Client: The target is NrdH-redoxin from Gammaproteobacteria. What chemical problem does this site pose for an antibody?

Consultant: Acidic side chains sit close to aromatic and aliphatic ones, largely on a helix and the loop before it. A binder has to cover greasy surface while accommodating carboxylates, which are costly to bury without partners.

Client: Here is the target: MTPTLTVLSRPDCELCEYLGLALQQHLQGRAALVWRDVDEREDWQRRYGLKIPVVLDANGLVVMSGTFDAARLPPALR

And the starting Fv, numbered sequentially along each chain: VH: QVQLVQSGAEVKKPGASVKVSCKASGYSLFNHLMHWVRQAPGQRPEWMGWILTDQDVKKYSQKFQDRVNLTRDTSASTVFMELINLRFEDTAIYYCIRLRGHPPWGQGTLVTVSS VL: EIVLTQSPLSLPVTLGQPASISCRSSQDVKNFNGINNLNWFQQRPGQSPRRLIYKASNRASGVPDRFSGSGSGTDFTLRISRVEAEDIGVYYCMQSKNLILTFGQGTRLEIK

Structure prediction before any mutation:
Amino acid sequence: MTPTLTVLSRPDCELCEYLGLALQQHLQGRAALVWRDVDEREDWQRRYGLKIPVVLDANGLVVMSGTFDAARLPPALR
Amino acid sequence: QVQLVQSGAEVKKPGASVKVSCKASGYSLFNHLMHWVRQAPGQRPEWMGWILTDQDVKKYSQKFQDRVNLTRDTSASTVFMELINLRFEDTAIYYCIRLRGHPPWGQGTLVTVSS
Amino acid sequence: EIVLTQSPLSLPVTLGQPASISCRSSQDVKNFNGINNLNWFQQRPGQSPRRLIYKASNRASGVPDRFSGSGSGTDFTLRISRVEAEDIGVYYCMQSKNLILTFGQGTRLEIK
């Protein structure tokens, strides 16, 4: 069973691409990355629109934002 | 509106080093990624690397990794590109780039390597 | 390394006529996030390059609508529907997949 992490981003966000690359390299398939546009939902836009990239867990809780930090991942994914 | 303003032209001898600055003029820019490229006369632009403006994360082109150093001064909204052990073929215009910028390219800094 | 190959390298065009520039990539320029990382830049004589198109088909702010980009897979095209005198310059495609930039050779557009 592969856990899912959601990456809130925008299509032309270079910092988001950096974070996604760092996650992909670290995780190596141990979690699936689901990319969502922060503007899809008003609550996301309000909370995260100026803070992207933002990584959410399956429960919608923030795991990390801005830059990659393996210590912020759930213990099974560190 | 943000402009990228680079330091002035430089003339250097082979074996010297050069440090080019790139300052965001206007509003301060946080959480951005700044690329550096150079363009030798009559040639296509050539990527040298990038640096995050407010964290010590960077990536260098394999061609330049032994000679380039990218640094930043976040409080001054400024990034720097240093190229060491200059050769004649390093004569080029050096640009900083923020791909989302308007305009995305700095004005360029001519570095001339001559004896 | 992703290599971009432009054609033609020299493009003389009659004022008011369309122009078309091809860019072929050695690899798919889509990132794992589905973004086409293909850009077009214009470099007028003596000036810094100016972005025309990003993500293959989106016009940058302030770019006239006579410029358009298209393409899929590894083949991309920049079109100018009606060439004007101010369009003289060199046009580059550039890819930014995985935050590594490579440029095409450039296409010199001149009014004949």
């Amino acid at each position: 069973m592969t856990p899912t992490l959601t990456v809130l981003s925008r299509p032309d966000c270079e910092l988001c691409e950096y974070l996604g690359l760092a996650l992909q390299q670290h995780l190596q398939g141990r979690a699936a990355l689901v990319w969502r546009d922060v503007d899809e939902r008003e609550d996301w836009q309000r909370r995260y629109g100026l803070k992207i990239p933002v990584v959410l867990d399956a429960n919608g809780l923030v795991v990390m934002s801005g830059t990659f930090d393996a210590a912020r991942l759930p213990p099974a994914l560190r | 509106q943000v402009q990228l303003v680079q330091s002035g032209a430089e003339v250097k001898k082979p074996g010297a080093s050069v440090k080019v600055s790139c300052k965001a003029s206007g509003y301060s820019l946080f959480n951005h990624l700044m690329h550096w490229v150079r363009q030798a006369p009559g040639q296509r632009p050539e990527w040298m690397g990038w640096i995050l403006t407010d964290q010590d994360v960077k990536k260098y082109s394999q061609k330049f990794q032994d000679r380039v150093n990218l640094t930043r001064d976040t409080s001054a909204s400024t990034v720097f590109m240093e190229l060491i052990n200059l050769r004649f073929e390093d004569t080029a215009i050096y640009y900083c780039i923020r791909l989302r910028g308007h305009p995305p390219w700095g004005q360029g800094t001519l570095v001339t390597v001559s004896s | 390394e992703i290599v971009l190959t432009q054609s033609p390298l020299s493009l003389p065009v009659t004022l008011g006529q369309p122009a078309s520039i091809s860019c072929r990539s050695s690899q798919d320029v889509k990132n794992f996030n589905g973004i086409n990382n293909l850009n077009w830049f214009q470099q007028r004589p003596g000036q810094s390059p100016r972005r025309l198109i990003y993500k293959a088909s989106n016009r940058a702010s302030g770019v006239p609508d006579r410029f358009s980009g298209s393409g899929s897979g590894t083949d991309f095209t920049l079109r100018i529907s009606r060439v004007e005198a101010e369009d003289i310059g060199v046009y580059y495609c550039m890819q930014s997949k995985n935050l590594i930039l490579t440029f095409g050779q450039g296409t010199r557009l001149e009014i004949k």

Consultant: Every structure and outcome we discuss is computed, with no affinity measured. Each step is compared with the running best, initially this Fv.

Client: VH Arg100 lies against target Asp12 and hydrogen-bonds to its backbone. With Arg100 to Lys, is the predicted complex more or less stable?

Consultant: About equally stable. Lysine only grazes Asp12 and Glu14, and VH Gln55 loses its hydrogen bond to target Thr67. Neither bond seems essential, and the running best stands.

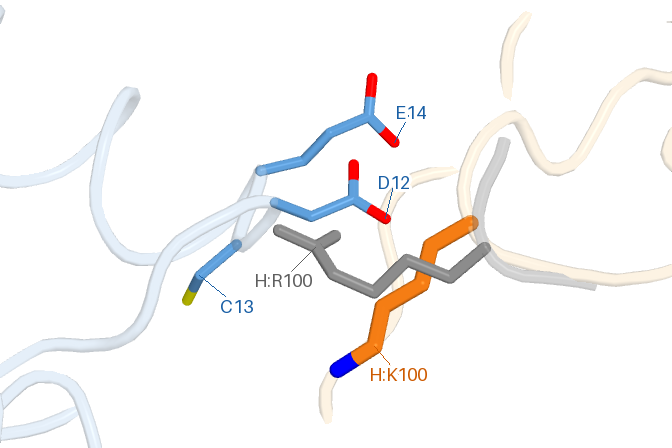
VH Arg100 to Lys near target Asp12 and Glu14, with the old side chain gray, the new one orange and target residues blue. The close-ups each come from a single predicted structure, whose polar contacts are dashed; the text follows the consensus of the predictions, so the two can differ.

Client: VL Leu99 touches target Glu14, Glu17, Tyr18 and Leu21. Does Leu99 to Pro leave predicted binding better or worse?

Consultant: Worse. Proline keeps only Glu14 and Tyr18, and several VH contacts rearrange. Its short ring probably cannot span the helix face as leucine does.

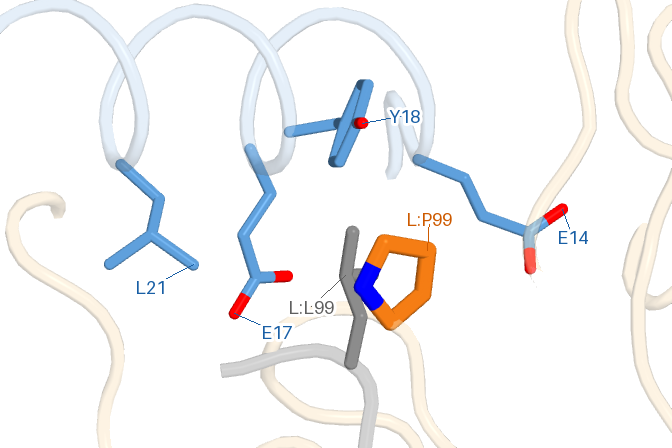
VL Leu99 to Pro, with target Glu14, Glu17, Tyr18 and Leu21.

Client: VL Phe32 rests on target Gly20, Leu21 and Trp35. Estimate whether Phe32 to Ile improves, impairs or maintains binding.

Consultant: It likely improves predicted binding, and becomes the running best. Isoleucine keeps those contacts and adds Gln24. A branched side chain may fit the space over the glycine better than a flat ring.

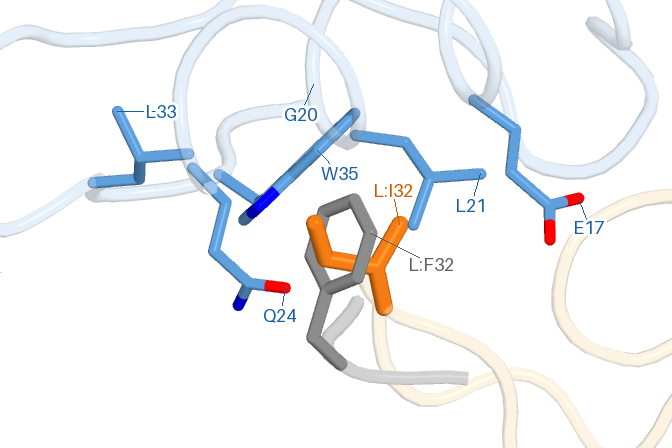
VL Phe32 to Ile, with target Gly20, Leu21, Gln24 and Trp35.

Client: VH Leu33 sits against target Glu14. How does modelled binding shift, if at all, with Leu33 to Phe?

Consultant: It doesn't shift appreciably, so leucine stays. The ring adds target Leu15 and Tyr18, but VH Gln55, VH Val57 and VL Leu99 each lose a contact, perhaps cancelling the gain.

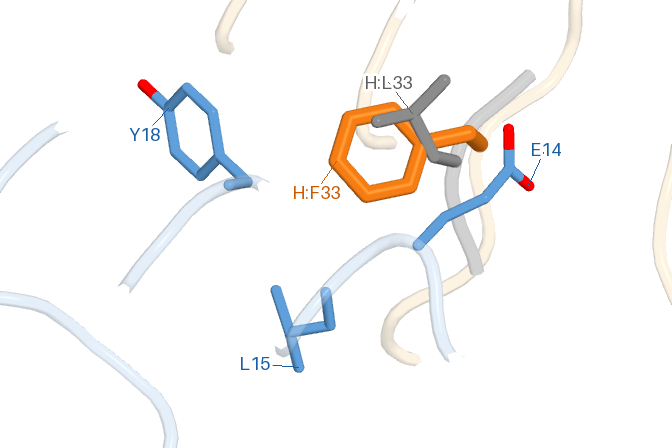
VH Leu33 to Phe, with target Glu14, Leu15 and Tyr18.

Client: VH Asn31 touches target Leu15, and VL Leu99 spans the helix face. Do VH Asn31 to Gly and VL Leu99 to Met together strengthen, weaken or preserve binding?

Consultant: They weaken it greatly, by this prediction. Glycine hardly reaches Leu15, and methionine holds only Glu17 and Tyr18. Thinner packing at both places is a plausible cause, but I cannot apportion the blame.

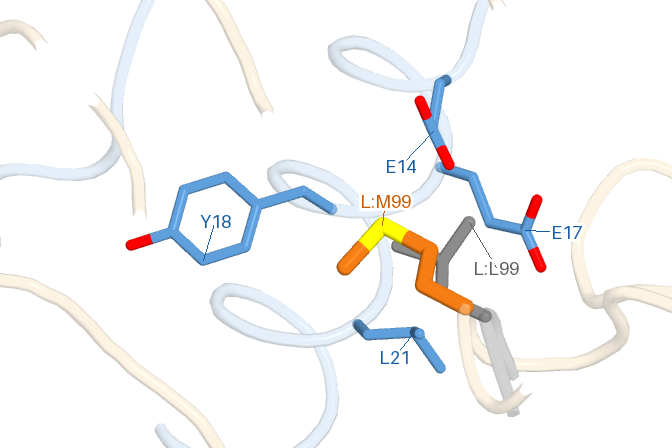
VL Leu99 to Met, with target Glu14, Glu17, Tyr18 and Leu21.

Client: VL Asn98 touches target Leu21, and its backbone hydrogen-bonds to Glu17. Would Asn98 to Asp make the modelled complex more or less stable?

Consultant: About equally stable, so it isn't kept. Both contacts survive, although the new charge lies near Glu17. Tolerance may come from the bond using the backbone, which both residues share.

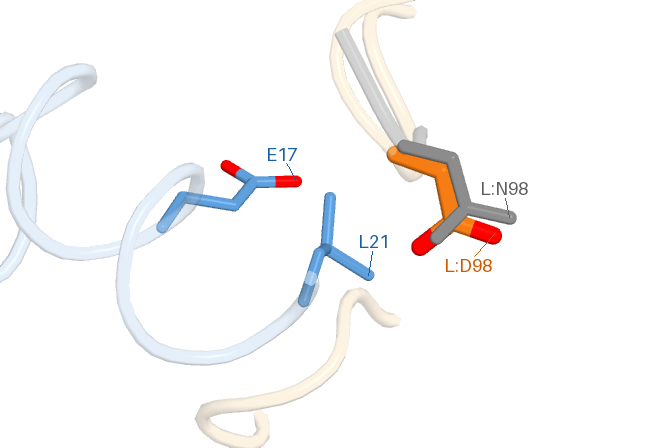
VL Asn98 to Asp, with target Glu17 and Leu21.

Client: VL Ile32 covers target Gly20, Leu21, Gln24 and Trp35. Tell me whether Ile32 to Asn leaves predicted binding better or worse.

Consultant: Worse. Asparagine hydrogen-bonds to Gln24 but gives up the other three, and VL Asn31 stops packing against Glu17. One polar bond apparently cannot replace that nonpolar coverage.

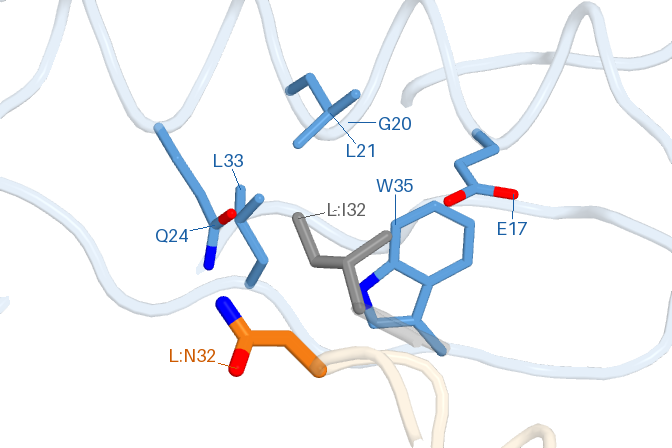
VL Ile32 to Asn, with target Gly20, Leu21, Gln24 and Trp35.

Client: VL Ser96 just brushes target Glu17. Is Ser96 to Leu expected to improve, impair or maintain binding?

Consultant: It likely maintains it, and serine stays. Leucine merely skims Glu14 and Glu17, so the added bulk seems to find little to grip.

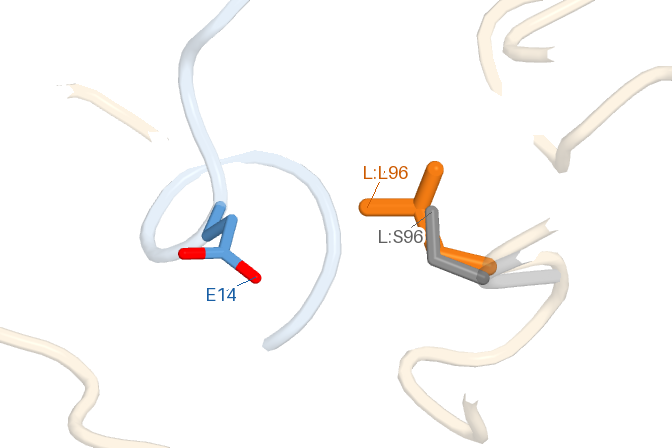
VL Ser96 to Leu, with target Glu14.

Client: VH Leu99 contacts target Glu14, as does VL Leu99 along with Glu17, Tyr18 and Leu21. How does predicted binding shift with VH Leu99 to Gln plus VL Leu99 to Phe?

Consultant: Sharply downward. The model cannot place this binder reliably, so no contacts explain the result. Added polarity in VH or bulk in VL could be responsible, but neither mutation is isolated.

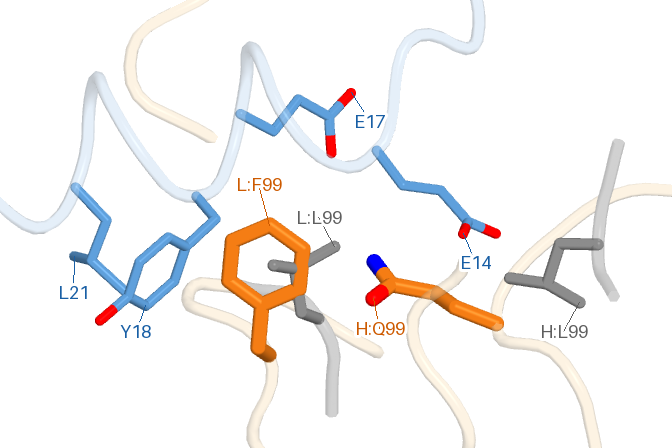
VL Leu99 to Phe and VH Leu99 to Gln, with target Glu14, Glu17, Tyr18 and Leu21.

Client: VL Lys97 grazes target Glu17, next to where VL Leu99 lies on the helix. What is your estimate for Lys97 to Asn with Leu99 to Glu?

Consultant: Binding weakens, by this estimate. The pose moves: Asn97 meets Leu21, Glu99 retains only Tyr18, and VH Trp50 and Leu52 leave that tyrosine. Removing a positive charge and adding a negative one near two target glutamates may be unfavorable, though the effects are inseparable.

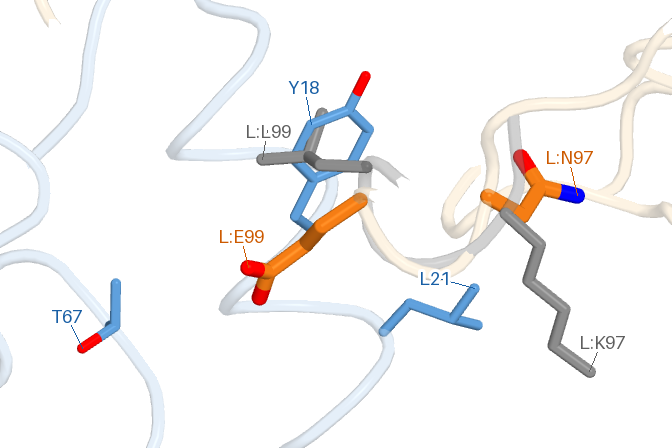
VL Leu99 to Glu and Lys97 to Asn, with the old binder laid onto the new pose and target Tyr18, Leu21 and Thr67.

Client: In the running best, VH Arg100 leans on target Asp12. With Arg100 to His, is the computed complex more or less stable?

Consultant: More stable, and this becomes the running best. Histidine packs against both Asp12 and Glu14. Since lysine brought no gain, the ring's fit probably matters more than positive charge.

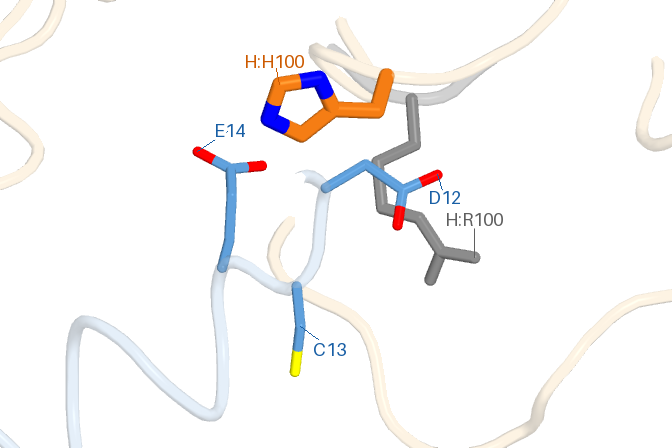
VH Arg100 to His, with target Asp12, Cys13 and Glu14.

Client: VH His35 hydrogen-bonds to target Glu14. Does His35 to Asn leave modelled binding better or worse?

Consultant: Worse. Asparagine makes no lasting target contact, and VL Ile32 loses touch with Glu17. The backbone of VH Leu99 picks up a bond to Glu14, apparently without compensating. Asparagine is probably too short to reach the carboxylate.

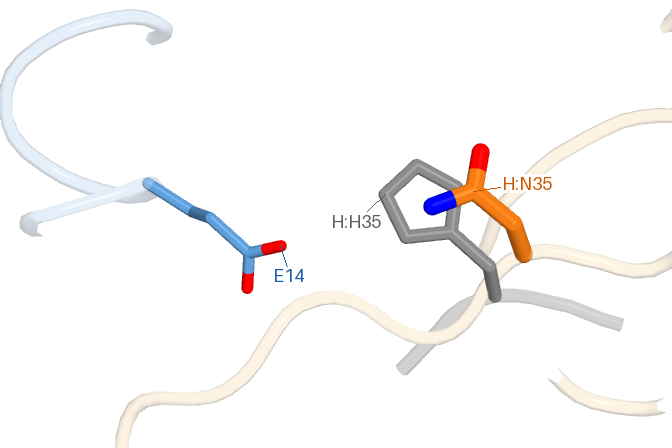
VH His35 to Asn, with target Glu14.

Client: VH Gln55 touches target Thr67, and VL Asn33 touches Trp35. Estimate the effect on binding of VH Gln55 to Gly with VL Asn33 to Met.

Consultant: The pair likely improves predicted binding, and both enter the running best. Methionine reaches Pro11, Cys16 and Glu17 as well as Trp35. Glycine has no steady contact, while VH Leu52 leaves Tyr18 and VL Leu99 leaves Leu21. Methionine's wider packing is an appealing explanation, but neither mutation can be credited alone.

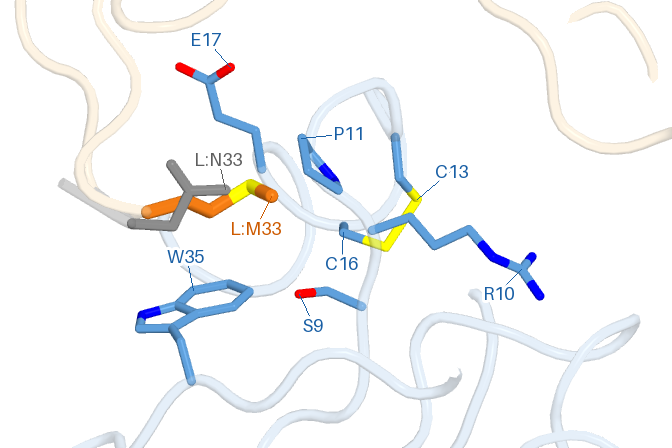
VL Asn33 to Met, with target Pro11, Cys16, Glu17 and Trp35.

Client: VH Leu33 touches target Glu14, while VL Asn31 packs against Glu17 and hydrogen-bonds to it. How does computed binding shift with VH Leu33 to Phe plus VL Asn31 to Ser?

Consultant: Downward. Phenylalanine again adds Leu15 and Tyr18, but serine scarcely reaches Glu17. I suspect the lost hydrogen bond, since phenylalanine was neutral in an earlier background.

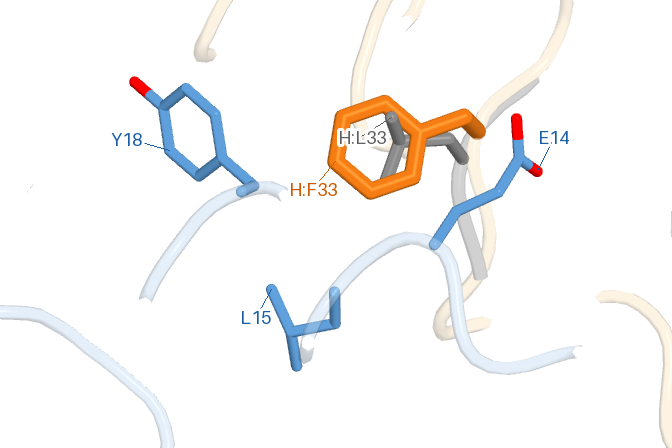
VH Leu33 to Phe, with target Glu14, Leu15 and Tyr18.

Client: And does VH Leu33 to Phe alone, replacing that same Glu14 contact in the running best, strengthen, weaken or preserve binding?

Consultant: It preserves it, by this prediction, so leucine remains. The ring meets Glu14, Leu15 and Tyr18, and VH His100 gains a bond to Asp12's backbone. The contacts don't explain why nothing improves, but the result points to VL Ser31 as the previous step's liability.

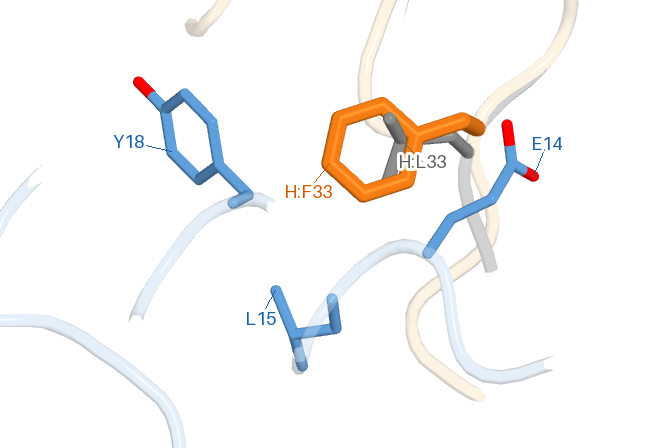
VH Leu33 to Phe as a single mutation, with target Glu14, Leu15 and Tyr18.

Client: Which design is best overall?

Consultant: The one carrying VL Phe32 to Ile, VL Asn33 to Met, VH Gln55 to Gly and VH Arg100 to His. Its modelled interface is confident, and its predicted binding is far better than the start's.

Its sequence is: VH: QVQLVQSGAEVKKPGASVKVSCKASGYSLFNHLMHWVRQAPGQRPEWMGWILTDGDVKKYSQKFQDRVNLTRDTSASTVFMELINLRFEDTAIYYCIRLHGHPPWGQGTLVTVSS VL: EIVLTQSPLSLPVTLGQPASISCRSSQDVKNIMGINNLNWFQQRPGQSPRRLIYKASNRASGVPDRFSGSGSGTDFTLRISRVEAEDIGVYYCMQSKNLILTFGQGTRLEIK

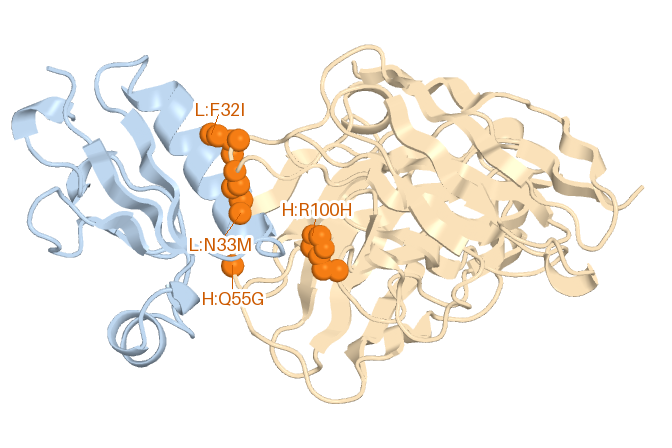
The final complex, with the target pale blue, the binder pale orange and side chains that differ from the start as orange spheres.

Client: What does this target want from a binder?

Consultant: The predictions favor hydrogen-bond partners that reach its glutamates: VH His35 for Glu14 and VL Asn31 for Glu17, with VH His100 against Asp12 and Glu14. Around them, they favor nonpolar coverage: branched VL Ile32 over Gly20, Leu21 and Trp35, and VL Leu99 along Glu14, Glu17 and Tyr18, with VH Trp50 and Val57 also on that tyrosine. Flexible VL Met33 by Pro11 and Cys16 appears suitable, though its support comes only from a paired change.

They disfavor shortening the glutamates' partners, putting a polar residue at VL 32, or replacing VL Leu99, where every alternative fares worse, albeit only proline in isolation. Extra bulk at VH 33 or VL 96 brings no predicted gain.